The target is a phasin domain-containing protein from Phyllobacterium, possibly a single domain of it. The site is a mostly helical surface that mixes hydrophobic, polar and charged side chains.

Target sequence: MAIDWITTLQEQADFATQIAEDVNQTLDLPDLTPGQASRLYRTVEQGAQTFDRIIDEMEQHDLDVSLTAAAETIADVWTNLSVATANKVRVLQGLAPIEFPRSKDEA

The binder is a nanobody (VHH), numbered sequentially along its chain, and it starts as: EVQLVESGGGLVQPGGSLRLSCAASGFTFSSYWMSWVRQAPGKGLEWIGRISTDGSTFYNPSLKSLVTISRDNSKNTLYLQMNSLRAEDTATYYCARLDGKNFILPLVLLDDEYWGQGTTVTVSS

Folding the sequences together gives this model.
């Protein structure tokens, strides 16, 4: 019963896409409180950490480059959500949003 | 007045199974999609899955091998079956009513209106 990495990544991509749509709708709520935004940020962080464990397992299997590239695309979705939710918390607390230049550091 | 009351939590050994219940009142249960969420100590909320009015389910893929959501509309009750439990499944489990298709929105709003105290599951030797 080998792991079906294609199906696994397809399910993870579908989930990340649904989460991203819902997070973006939630970030647009006019009455969102700092506490609610913080909960959203922590929920996104939890999802990102869960996906990082999948990446760690994939690395133990020395998989094809195309699978690894697909996983990195999904990881980027989670990173973008973490940035967006963290900045919403900052704005609701009266702080300016900040840029997270991690993608430039990956060269 | 909408009420959701979770029950069935407790201490269970690793590898064990547990079924949680969510008793619903104050609304037409069969007309609403429902969801389960959990929060481990010191962690953020984690969405488990949702179930439609006709019983179709969608799960967090990282949890889908461990959990099954079902509903009994004649008893106004939502269920969460958990199997092969691990220490990391220790959490407070909450049910939530969905007012639309946005399954993350209830995670954000659960503190405000439509969730109970939750039921605590502890997985320990």

All structures and effects on binding are computed, with each design judged on its modelled interface rather than by experiment. Each is made from the running best and compared with it. At the start, binder framework and CDR2 residues gather around target Glu11, Gln12, Phe15 and Gln18, while CDR3 runs from target Phe15 to Thr26 and reaches Gln36 and Leu40.

The first design carries p.Phe103Ile in CDR3, and predicted binding is improved. Phenylalanine lies against target Phe15, Gln18 and Ile19 and makes a backbone hydrogen bond to Asp22, whereas isoleucine only grazes Asp22 in this model. Lost contacts do not explain a gain, though a smaller side chain may let the loop settle more comfortably. This becomes the running best.

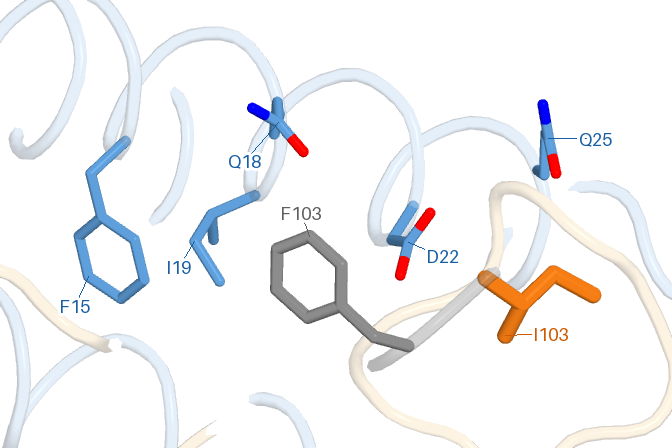
Binder p.Phe103Ile, with the old side chain in gray, the new one in orange, and target Phe15, Gln18, Ile19, Asp22 and Gln25 in blue. Throughout, dashed lines are the polar contacts of just the one model drawn; only those that persist from model to model count as bonds in the text.

Adding p.Leu110Tyr in CDR3 gives a design that ranks higher. Leucine touches target Arg39, while tyrosine has no lasting partner. Elsewhere, binder Ile104 gains contact with target Thr26 and binder Phe58 leaves target Gln18, so the benefit may be indirect. The replacement is carried forward with Ile103.

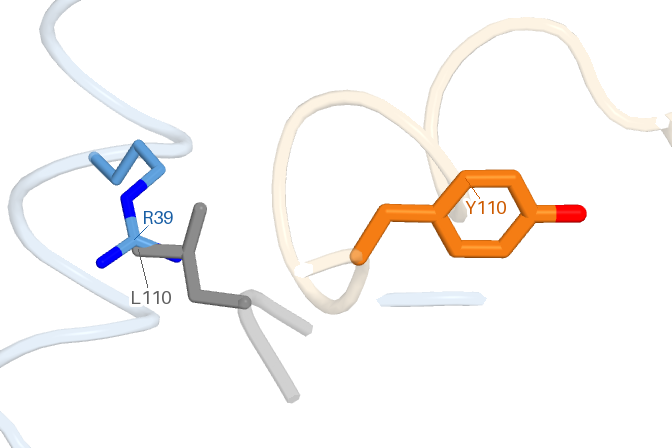
Binder p.Leu110Tyr beside target Arg39.

The CDR3 replacement p.Asn102Arg is predicted to impair binding severely. Like asparagine, arginine rests against target Asp22 and hydrogen-bonds to Gln25, and binder Phe58 and Ile104 even add contacts. These interactions do not account for the drop; a long, positive side chain may fit poorly here. Asn102 stays.

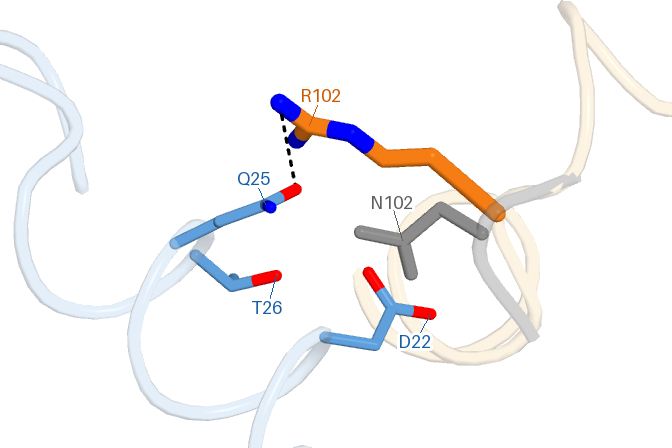
Binder p.Asn102Arg with target Asp22, Gln25 and Thr26.

With p.Val108Gln in CDR3, predicted binding is reduced. Valine nestles among target Thr26, Gln36 and Leu40 and makes a backbone hydrogen bond to Arg39. Glutamine holds none of these, the binder shifts, and its Ile103 and Ile104 lose packing too. A small nonpolar group here probably helps seat the whole loop, and valine is retained.

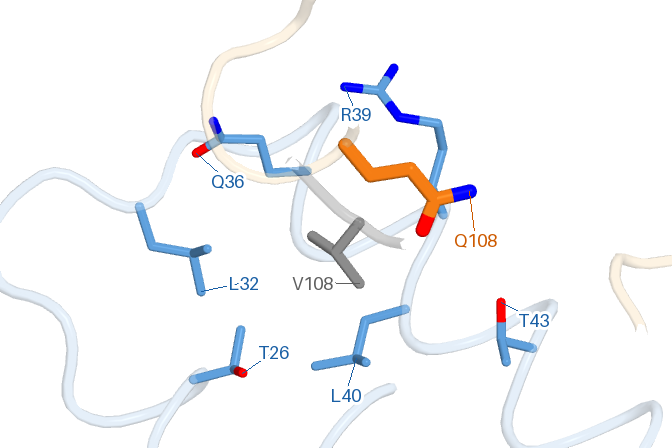
Binder p.Val108Gln among target Thr26, Leu32, Gln36, Arg39, Leu40 and Thr43.

One position along, p.Leu109Asn is expected to hurt. Leucine's packing against target Leu29 and Gln36 gives way to a hydrogen bond with Gln36. Binder Tyr110 picks up target Arg39, while binder Leu105 loses target Thr26. The new polar contacts apparently do not make up for how asparagine sits in the loop, and the running best stands.

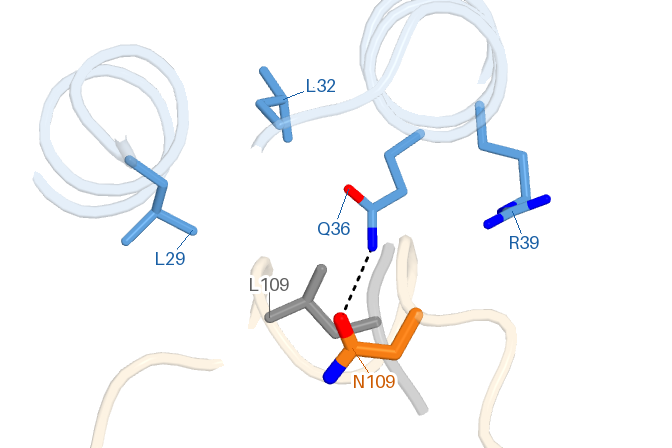
Binder p.Leu109Asn near target Leu29, Leu32, Gln36 and Arg39.

The design with p.Leu105Asn in CDR3 is expected to be a much weaker binder. Leucine covers target Thr26 and Leu29, but asparagine finds no stable contact, and binder Ile104 also loses Thr26. The two side chains are similar in size, which points to lost hydrophobic surface as the cause. The replacement is dropped.

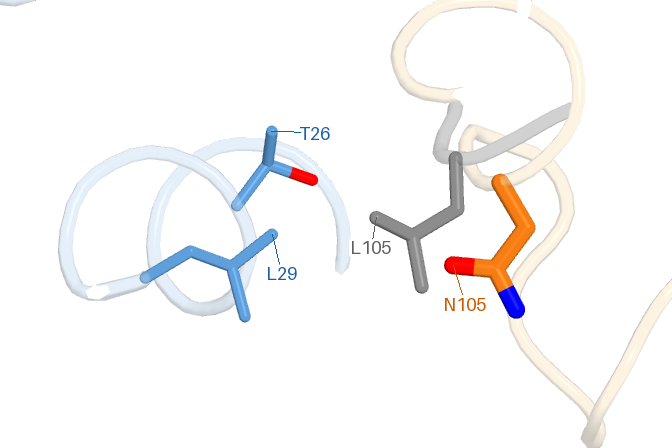
Binder p.Leu105Asn with target Thr26 and Leu29.

At the same position, p.Leu105Phe ranks lower than the running best. The ring keeps target Thr26 and Leu29 and adds Gln25, while binder Asn102 gains a hydrogen bond to the backbone of target Asp22. Staying hydrophobic seems to limit the damage, but a flat ring probably fits less well than leucine, which remains in place.

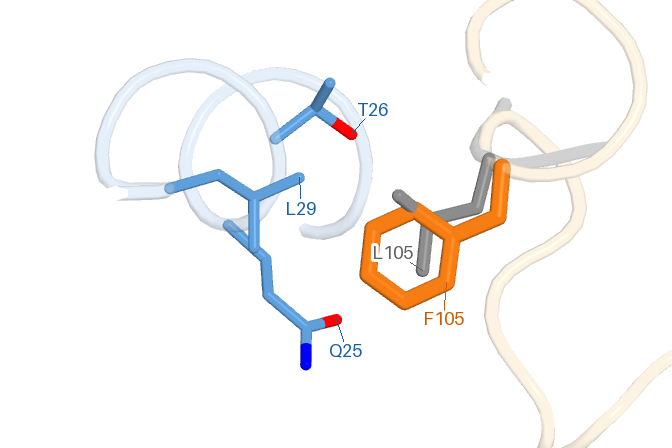
Binder p.Leu105Phe with target Gln25, Thr26 and Leu29.

Under p.Asn102Lys in CDR3, predicted binding is sharply reduced. Asparagine engages target Asp22 and Gln25, whereas the lysine design cannot be placed on the target with confidence, so its contacts are unknown. Together with arginine, it suggests that a nearby aspartate is not enough to make a long cation welcome. Asn102 is kept.

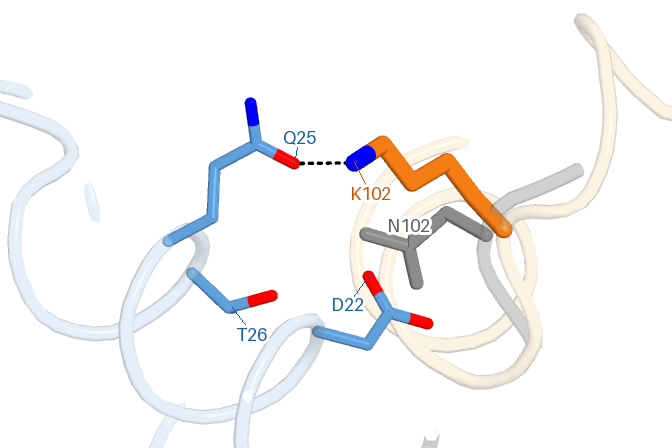
Binder p.Asn102Lys shown with target Asp22, Gln25 and Thr26.

Near the start of CDR3, p.Leu98Asp is predicted to improve binding. Neither side chain has a steady hold on the target. Binder Asn102 gains a hydrogen bond to the backbone of target Asp22, and binder Ile104 loses target Thr26. An effect on loop shape is plausible, though the contacts do not establish it. Asp98 joins Ile103 and Tyr110 in the running best.

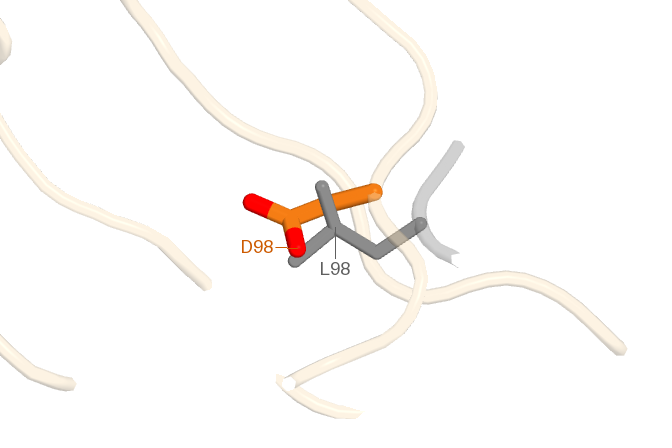
Binder p.Leu98Asp, with no target residue close enough to draw.

The replacement p.Ile103Lys in CDR3 is expected to hurt badly. In the running best, isoleucine lies against target Ile19 and makes a backbone hydrogen bond to Asp22. Lysine keeps that bond but trades Ile19 for a salt bridge with target Glu21, and binder Asn102 loses its hydrogen bonds to Asp22 and Gln25. The charge pair seems a poor exchange for these contacts, and isoleucine stays.

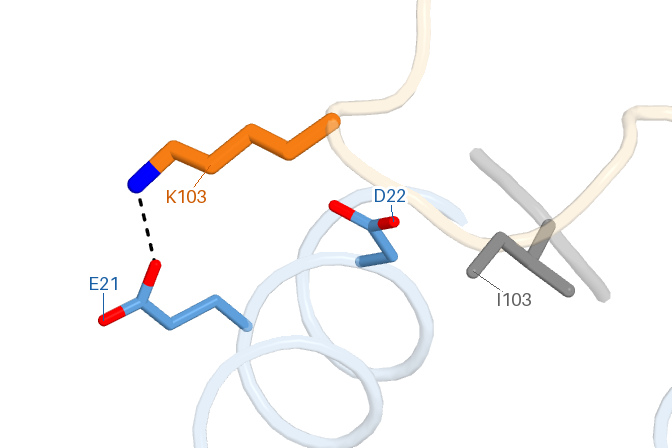
Binder p.Ile103Lys with target Glu21 and Asp22, the old binder laid onto the new pose.

With p.Leu109Lys in CDR3, predicted binding is essentially unchanged. Leucine by now only brushes target Leu29, Gln36 and Arg39. Lysine forms a salt bridge with target Asp31 and leans on Gln36, while binder Leu105 loses target Thr26. Gain and loss may cancel, and the replacement is not adopted.

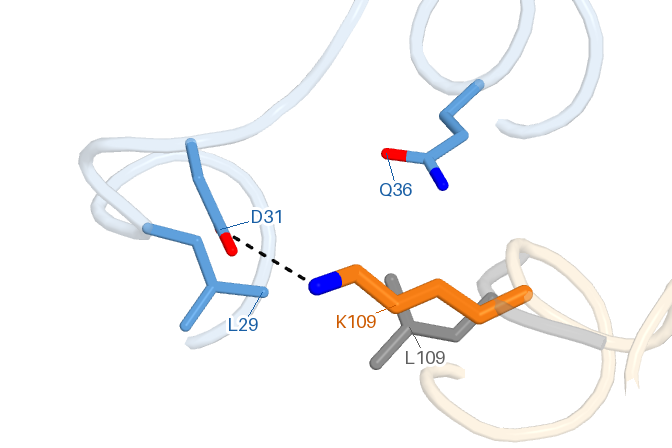
Binder p.Leu109Lys near target Leu29, Asp31 and Gln36.

A design with p.Leu109Gln ranks about level with the running best, which stays as it is. Glutamine skims target Leu29 and Gln36 much as leucine does, and binder Leu105 again loses target Thr26. Since that loss accompanies asparagine, lysine and glutamine alike, it cannot explain why only asparagine ranks lower. The position seems peripheral and accepts the longer polar side chains.

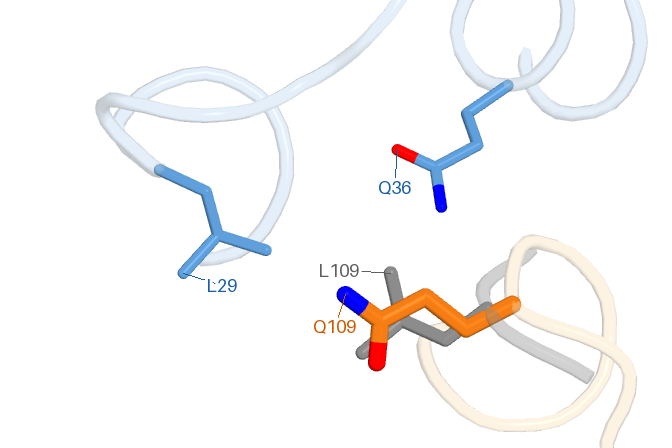
Binder p.Leu109Gln near target Leu29 and Gln36.

The CDR3 replacement p.Leu107Tyr is predicted to impair binding. Leucine makes only glancing contact with target Arg39 and Thr43, and tyrosine shows a backbone hydrogen bond to Arg39. The contacts leave the decline unexplained, although the ring may be awkward to accommodate. Leu107 is retained.

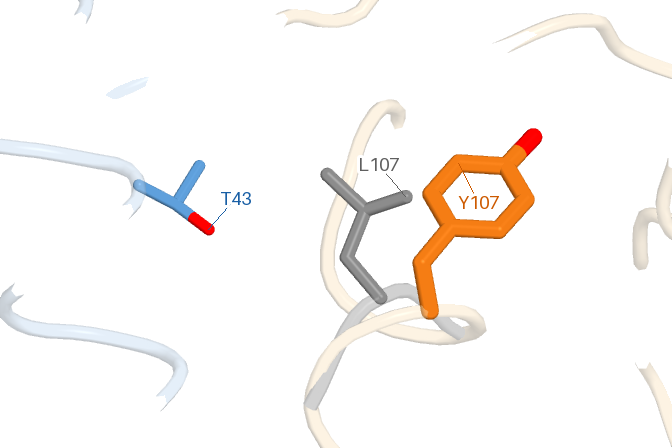
Binder p.Leu107Tyr beside target Thr43.

Introducing p.Ile104Asn in CDR3 gives a design that ranks far lower. Isoleucine sits against target Ile19, Asp22 and Val23. Asparagine hydrogen-bonds to the Asp22 backbone and touches Asp22 and Leu40, but gives up Ile19 and Val23, while binder Leu105 and Val108 both lose target Thr26. An amide is probably a poor cover for this hydrophobic patch, and the design is set aside.

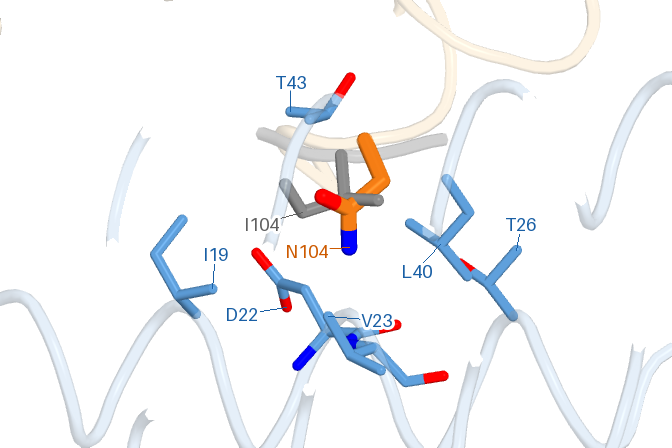
Binder p.Ile104Asn among target Ile19, Asp22, Val23, Thr26, Leu40 and Thr43.

The design carrying p.Val108Asn in CDR3 is expected to be a weaker binder. Asparagine stays against target Leu40 and hydrogen-bonds to its backbone and to Thr43, but lacks valine's contacts with Thr26, Gln36 and Arg39. Binder Leu105 also loses Thr26. As with glutamine, a polar group appears unable to stand in for compact nonpolar packing, so valine remains.

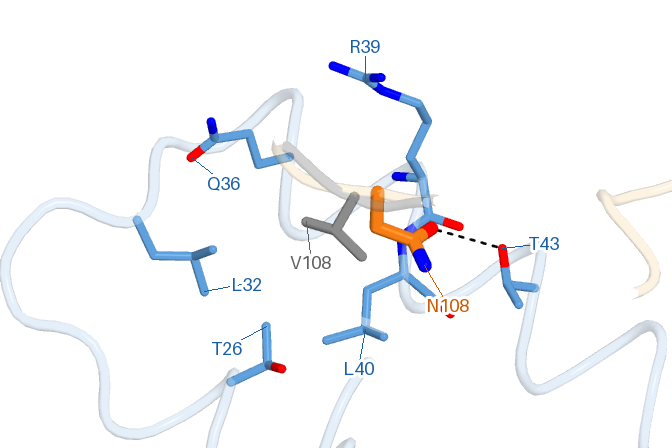
Binder p.Val108Asn among target Thr26, Leu32, Gln36, Arg39, Leu40 and Thr43.

With p.Ile103Trp in CDR3, predicted binding is greatly reduced. Tryptophan keeps isoleucine's contacts with target Ile19 and Asp22 and reaches Phe15 and Gln18, as the starting phenylalanine does, but binder Val108 loses target Thr26. Both aromatics touch more of the target yet rank below isoleucine, suggesting that bulk here strains the fit of the loop. Ile103 is kept.

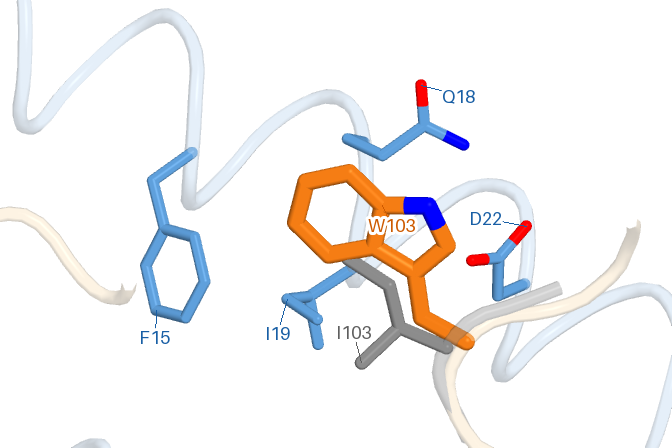
Binder p.Ile103Trp with target Phe15, Gln18, Ile19 and Asp22.

The best design overall combines p.Leu98Asp, p.Phe103Ile and p.Leu110Tyr. It ranks far higher than the start, and its interface is predicted with confidence.

Final sequence: EVQLVESGGGLVQPGGSLRLSCAASGFTFSSYWMSWVRQAPGKGLEWIGRISTDGSTFYNPSLKSLVTISRDNSKNTLYLQMNSLRAEDTATYYCARDDGKNIILPLVLYDDEYWGQGTTVTVSS

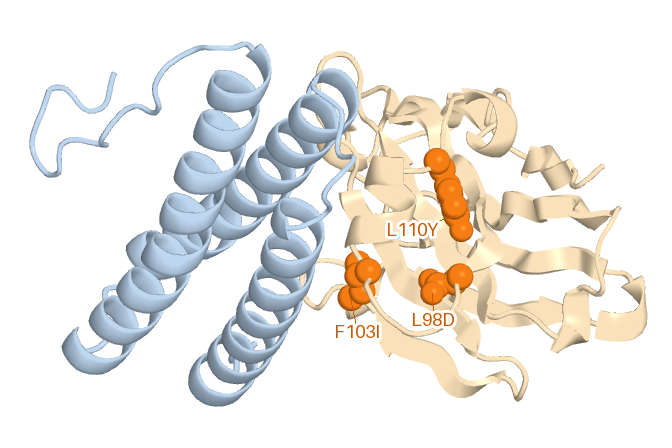
The whole final complex, with the target in pale blue, the binder in pale orange and the side chains that differ from the start as orange spheres.

Against this target, the predictions favor a CDR3 that lays aliphatic side chains along the helical face. Binder Ile103 and Ile104 cover target Ile19 and Val23, binder Leu105 meets target Thr26 and Leu29, and binder Val108 fits among target Thr26, Gln36 and Leu40. Beside them, the short, neutral Asn102 hydrogen-bonds to target Asp22 and Gln25. Binder Asp98 and Tyr110 are favored without steady contact of their own, and position 109 accepts leucine, lysine or glutamine.

The framework supplies further modelled contacts, though no replacement tests them. Binder Trp47, Asn60 and Pro61 surround target Phe15. Binder Ser62, Lys43 and Glu46 hydrogen-bond to target Gln12, Gln49 and Thr50, respectively, and binder Lys64 and Glu88 form salt bridges with target Glu11 and Arg53.

The predictions disfavor long positive side chains at binder positions 102 and 103, aromatic rings at 103, 105 and 107, amides at 104, 105 and 108, and asparagine at 109. At the center of this interface, an added hydrogen bond or salt bridge is not expected to repay the loss of well-fitted hydrophobic packing.